Designing a minibinder against a ribonuclease P protein component

A phenylalanine juts from a helix near the start of the target, the ribonuclease P protein component from the Parcubacteria group. Nearby lie a loop with accessible backbone and a helix rich in arginine. All structures and binding effects here are model predictions, and experiments might show something different.

Target sequence: MLAKKYRLPVHKIFKIRGRTSGNNYFSVKITGNTLGFNRFGAVIGAKVSKKAVVRNKLRRLIFNTVRQNYKNMESPSGLDVLIIMKPAAVNLSEQEIKNLIIGALQRYVQ

Starting binder, 66 residues: RSLVELFEEAAEREDLAFMKKTYKELRRRAGVSSAEYYETVEIDPAATMEDLTGLFAELYEKYFAQ

The predicted pose of the binder on its target:
């Protein structure tokens, strides 16, 4: 599980404004920070699942994927990154979701 | 006080019940436009602070932050 230091706090989730990128499955909002390390948030849209347990499971999958595949959390140009799962992703397997997140990290979060 | 401020204060003190109350009020205010879908979204019993924050932020951005 991604360590709490590298997860966005509640107030940053409300206030993250910046470059928005993505595809049919995920949106990624990115803004700079002054912390010297990257932070990640994950939002599962209400239309992805009406069930809280399902949304929590998907959030954990995203954070575990970030932890496993993004080796350098410390960065001189730290980024606050919000990953937003869209309804189209609901039919993807866990491995497909992981692959899409890895691709998004490589493409948008360097 | 805004609902955003109330929600953030509740989250800071880890008051999950009040976070749920504020989110339900946000849904009620949004209901003038598309409440039927959001009224069916589960916030109990597995709700967490992170899940509620995501739900609140999505709804607020869609209907109130412009």
């Amino acid at each position: 599980m991604l360590a709490k230091k590298y997860r966005l706090p509640v107030h940053k989730i409300f206030k993250i404004r910046g470059r928005t990128s993505g595809n049919n499955y995920f949106s990624v909002k990115i803004t700079g920070n002054t912390l010297g390390f990257n932070r990640f948030g994950a939002v599962i849209g209400a239309k992805v699942s009406k069930k809280a347990v399902v949304r929590n499971k998907l959030r954990r999958l995203i954070f575990n994927t970030v932890r496993q595949n993004y080796k350098n959390m410390e960065s001189p140009s730290g980024l606050d990154v919000l990953i937003i799962m869209k309804p189209a992703a609901v039919n993807l397997s866990e491995q497909e979701i992981k692959n899409l997140i890895i691709g998004a990290l490589q493409r948008y979060v360097q | 006080r805004s609902l955003v401020e109330l929600f953030e204060e509740a989250a800071e003190r880890e008051d999950l019940a009040f976070m749920k109350k504020t989110y339900k009020e946000l849904r009620r205010r949004a209901g003038v436009s598309s409440a039927e879908y959001y009224e069916t979204v589960e916030i109990d019993p597995a709700a967490t602070m992170e899940d509620l924050t995501g739900l609140f932020a999505e709804l607020y951005e869609k209907y109130f932050a412009q």

That phenylalanine is Phe14. The binder meets it with Phe7 and Glu8 from helix 1, and Phe56 and Ala57 from helix 4. Binder Glu50 and Asp51 form salt bridges with target arginines, while binder Leu55 and Glu58 lie against the target loop around Ala46. This design is the current lead, and each variant is made from and compared with the lead of the moment.

Variant 1 combines E42R, D51Y and E58Q, and ranks far worse. It has no reliable pose, so only the old contacts can guide us. Binder Asp51 pairs with target Arg55 and Arg59, and Glu58 hydrogen-bonds to the target's Ala46 backbone, while Glu42 in helix 3 is peripheral. Removing three acids beside a basic surface is a plausible cause.

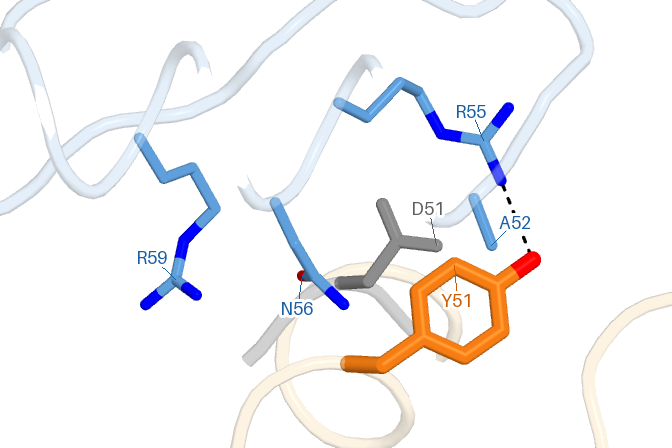
D51Y near target Ala52, Arg55, Asn56 and Arg59, with the old side chain gray, the new one orange and target residues blue. These views use one predicted model apiece and draw its polar contacts as dashes; a bond that most other predictions lack is treated as absent in the text.

Variant 2 carries E12S and A47Q, and predicted binding is improved. Ser12 in helix 1 makes no steady contact, and Gln47, in the loop before helix 4, only grazes target Asn56, Arg59 and Arg60. Elsewhere, binder Ala57 reaches target Val43 and Glu58 gains a hydrogen bond to the target's Lys47 backbone, so the benefit may be indirect. This becomes the current lead.

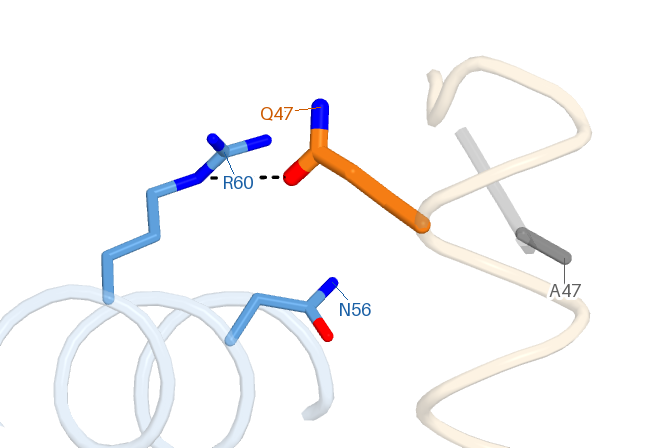
A47Q beside target Asn56 and Arg60, with the old binder laid onto the new pose.

With V32L, T40L and E61F, variant 3 is far inferior by the score. Loop residue Leu32 stays clear of the target, Leu40 in helix 3 bonds through its backbone to target Arg55, and Phe61 in helix 4 lands on target Phe14. The binder shifts, and helix 1 loses contacts with target Val10 and Phe14, which probably outweighs the gains.

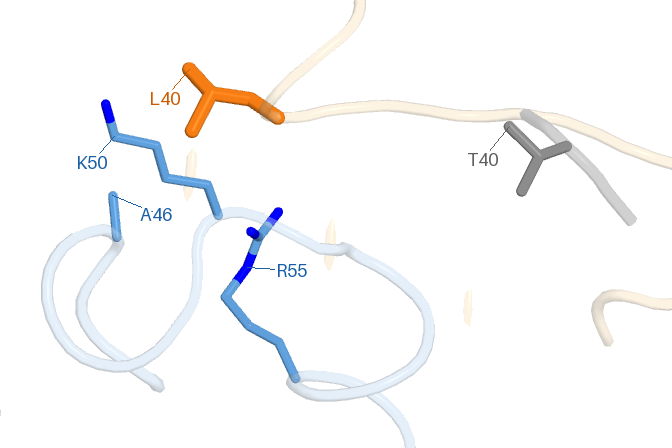
T40L near target Ala46, Lys50 and Arg55, with the old binder laid onto the new pose.

E50R and L55Q, in variant 4, are expected to reduce affinity. Binder position 50 trades its salt bridge with target Arg7 for a likely repulsion. Gln55 hydrogen-bonds to the backbone of target Ile44 and Ala46 but gives up the leucine's packing on Gly45. New hydrogen bonds do not guarantee a better design.

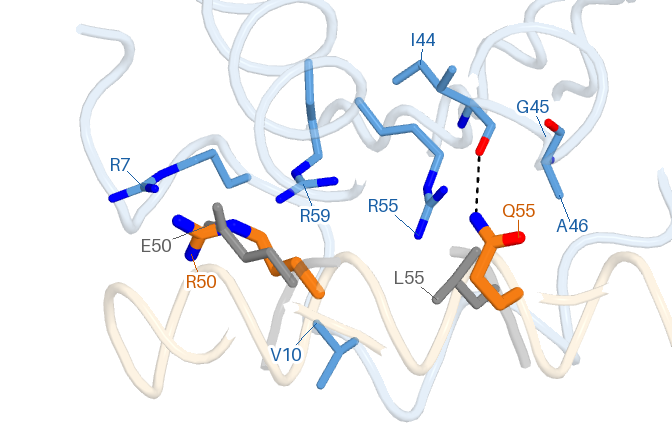
L55Q and E50R among target Arg7, Val10, Ile44, Gly45, Ala46, Arg55 and Arg59.

Variant 5 pairs T40L with Q47V and ranks far better. Where threonine made no steady contact, Leu40 rests on target Ala46 and Lys50, whose long side chain offers nonpolar surface. Val47 only brushes the target, but binder Asp44 and Ala46 now engage target Ala52, and binder Glu36 pairs with Lys50. Helix 3 and the following loop seem better seated, although variant 3 shows that T40L depends on its company. Both mutations enter the current lead.

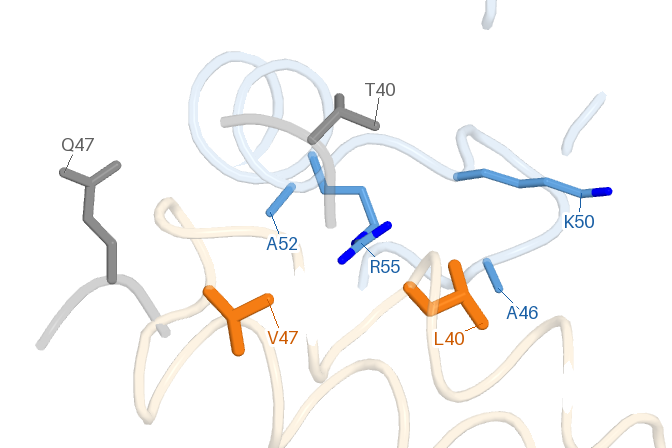
T40L and Q47V near target Ala46, Lys50, Ala52 and Arg55, with the old binder laid onto the new pose.

For variant 6, E50S and E58F, predicted binding is sharply reduced. No dependable pose emerges. Serine cannot keep the salt bridge to target Arg7, and a phenylalanine side chain cannot hydrogen-bond to the target loop as glutamate can. Either loss could contribute.

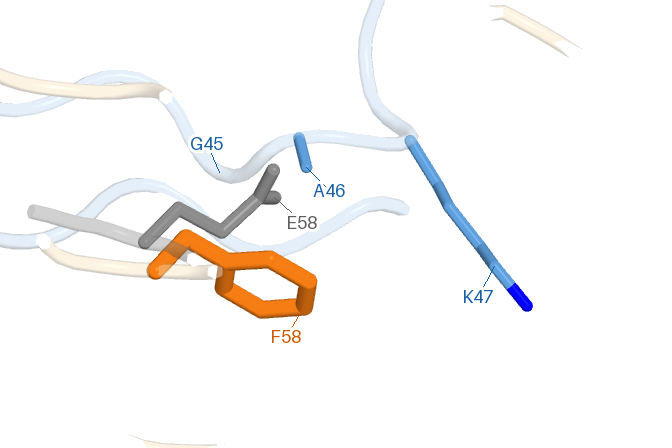
E58F beside target Gly45, Ala46 and Lys47.

Variant 7, with E8V, D44G and A57L, is inferior by the score. Val8 keeps the contacts with target His11 and Phe14, and Leu57 adds target Val43. Gly44, however, loses the hydrogen bond to the target's Ala52 backbone, and binder Glu36, Leu40 and Ala46 each lose a contact. A looser binder loop may be responsible.

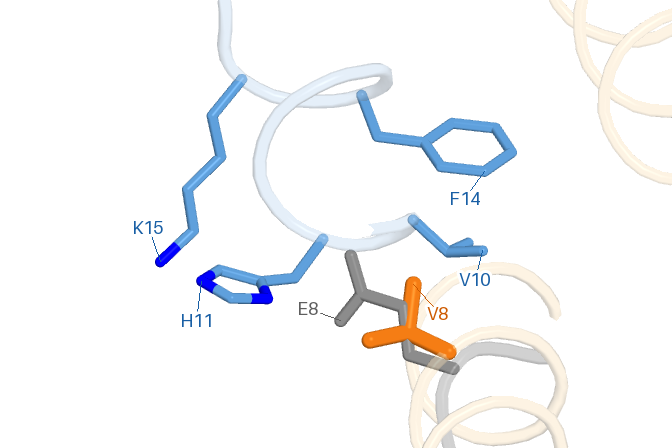
E8V near target Val10, His11, Phe14 and Lys15.

E8R and E50D make variant 8, which ranks much worse. Its placement is uncertain. Arg8 brings bulk and positive charge to the position facing target His11 and Phe14, while Asp50 keeps its charge but shortens the reach toward target Arg7. This pair alone cannot separate the two effects.

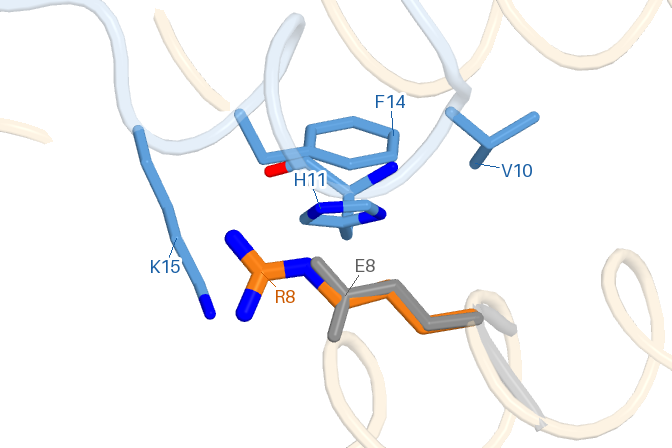
E8R near target Val10, His11, Phe14 and Lys15, with the variant laid onto the earlier pose.

Variant 9 introduces E36R and L40R, and is expected to reduce affinity. Arg36 puts a like charge beside target Lys50 in place of a salt bridge, and Arg40 abandons the leucine's packing on target Ala46 and Lys50. This lysine appears to suit an acid and a nonpolar neighbor.

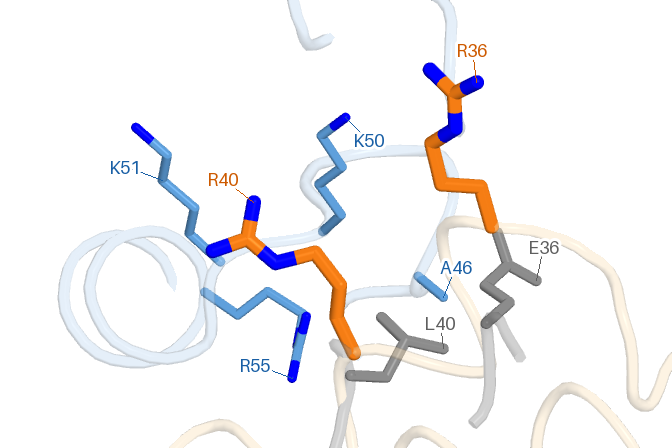
L40R and E36R near target Ala46, Lys50, Lys51 and Arg55.

With V47T and L55I, variant 10 ranks far worse. Thr47 grazes the target much as valine does. Ile55, branched closer to the backbone than leucine, keeps target Ala46 and Arg55 but loses Gly45, and binder Leu40 slips off target Ala46. Shape may matter here, but these small changes do not fully explain so large a drop.

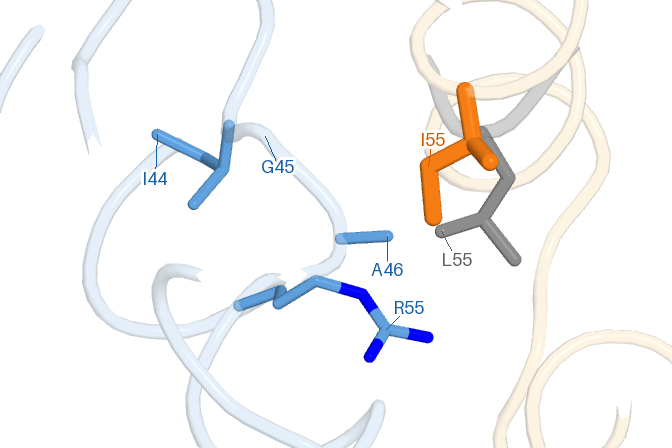
L55I beside target Ile44, Gly45, Ala46 and Arg55.

Variant 11 brings L40Y, D44E and L55E, and predicted binding is greatly reduced. The pose is unresolved. Both binder leucines that flank target Ala46 give way to more polar residues, and the acid bonded to target Ala52 grows longer. Added negative charge is apparently no substitute for fit.

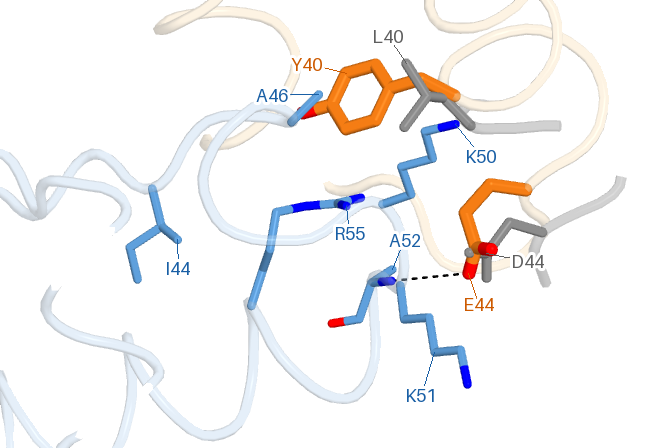
L40Y and D44E near target Ile44, Ala46, Lys50, Lys51, Ala52 and Arg55.

A11R, L40V and A46I leave variant 12 far inferior by the score. It finds no convincing pose. In the lead, binder Ala11 sits against target Val10 and binder Ala46 against target Ala52 and Val53. Larger residues may crowd these spots, while Val40 may fall short of target Lys50.

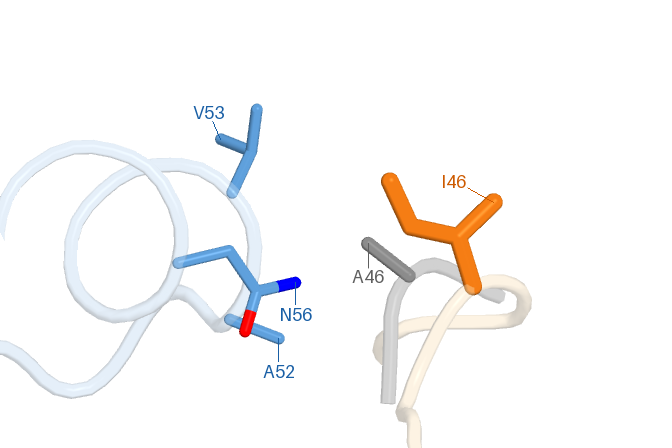
A46I near target Ala52, Val53 and Asn56, with the variant laid onto the earlier pose.

Variant 13, carrying A46G, V47L and M49P, ranks much worse. Again the pose is unreliable. Glycine removes the methyl group facing target Ala52 and Val53. Binder positions 47 and 49 have little or no target contact, but changing them, especially to proline, could reshape the entry into helix 4.

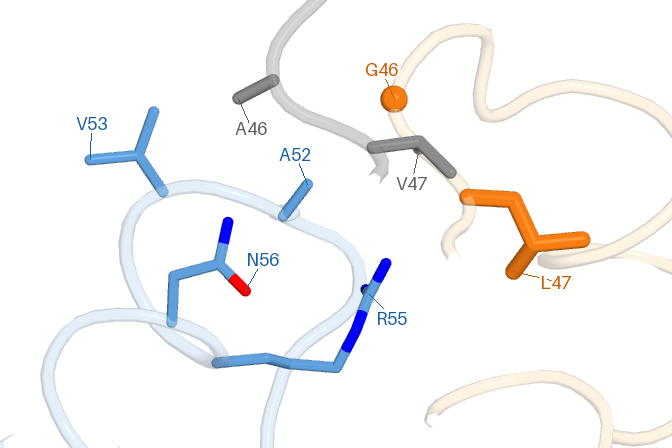
A46G and V47L near target Ala52, Val53, Arg55 and Asn56.

In variant 14, E8L and D51A are expected to reduce affinity greatly. The binder has no clear placement. Leucine might still pack on target His11 and Phe14, as valine did, but Ala51 cannot form salt bridges with target Arg55 and Arg59, making it the likelier cause.

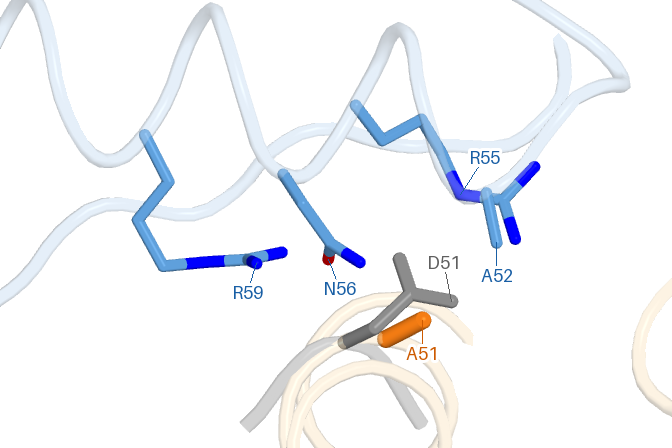
D51A near target Ala52, Arg55, Asn56 and Arg59, with the variant laid onto the earlier pose.

L55Y and A57L give variant 15, and predicted binding is strongly reduced. Tyr55 hydrogen-bonds to target Arg55 but loses Gly45, and Leu57 touches target Phe14 just as alanine does. Binder Phe7 and Ala11 come off target Val10, suggesting that extra bulk in helix 4 displaces helix 1.

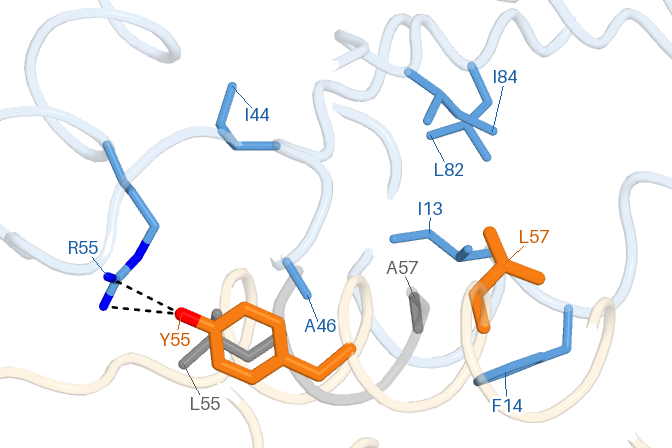
L55Y and A57L among target Ile13, Phe14, Ile44, Ala46, Arg55, Leu82 and Ile84.

Variant 16 combines E50D, G54S and E61F, and is superior by the score. Asp50 gives up the salt bridge to target Arg7 but stays against Arg59. Where glycine made only glancing contact, Ser54 hydrogen-bonds to target Arg59 and the backbone of Ala42 and Ile44. Position 61 trades a salt bridge with target Lys29 for aromatic packing on target Ile13, Leu82 and Ile84. These gains plausibly outweigh the lost charge pairs, though none is tested alone. All three mutations are kept, even though E50D and E61F each appeared in a losing combination.

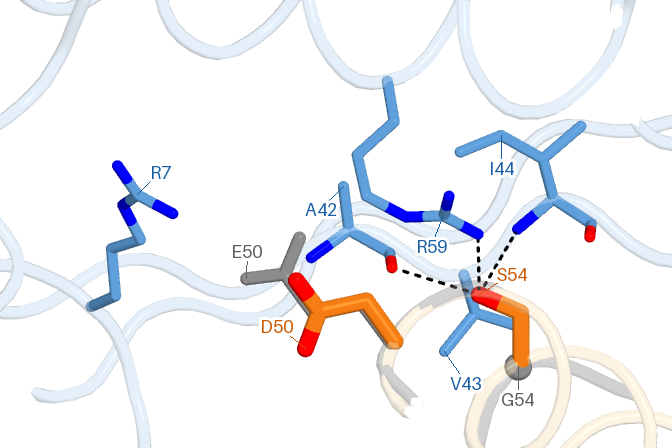
G54S and E50D near target Arg7, Ala42, Val43, Ile44 and Arg59.

Variant 16 is the best design overall, ranking far better than the start, with a confidently predicted interface. It differs from the start by E12S, T40L, A47V, E50D, G54S and E61F.

Final binder: RSLVELFEEAASREDLAFMKKTYKELRRRAGVSSAEYYELVEIDPAVTMDDLTSLFAELYFKYFAQ

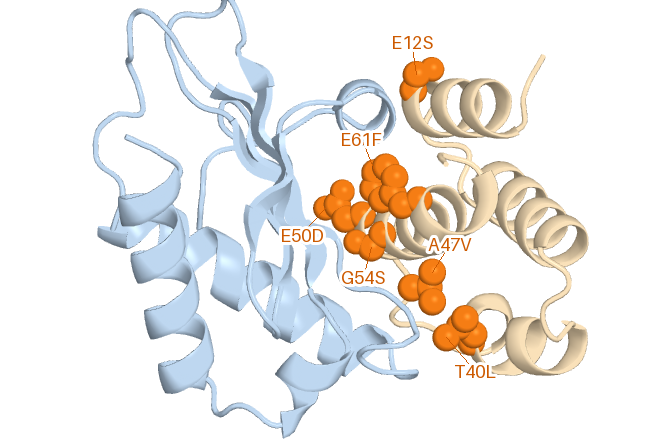
The final complex, with the target pale blue, the binder pale orange and side chains that differ from the start as orange spheres.

The predictions favor a binder that covers the target's nonpolar patches: Phe7, Ala11, Phe56 and Tyr60 around target Val10 and Phe14, and Phe61 on target Ile13, Leu82 and Ile84. They favor leucines at binder positions 40 and 55 flanking target Ala46, and a small alanine at binder position 46. Binder Asp44, Ser54 and Glu58 supply hydrogen bonds to the target backbone, Asp51 pairs with target Arg55 and Arg59, and Glu36 pairs with target Lys50.

They disfavor adding arginine opposite this basic surface, removing the acids at binder positions 50, 51 and 58, replacing Leu55, and putting glycine at position 44 or 46 of the binder loop. Because every variant changes several residues, these preferences remain inferences from combinations.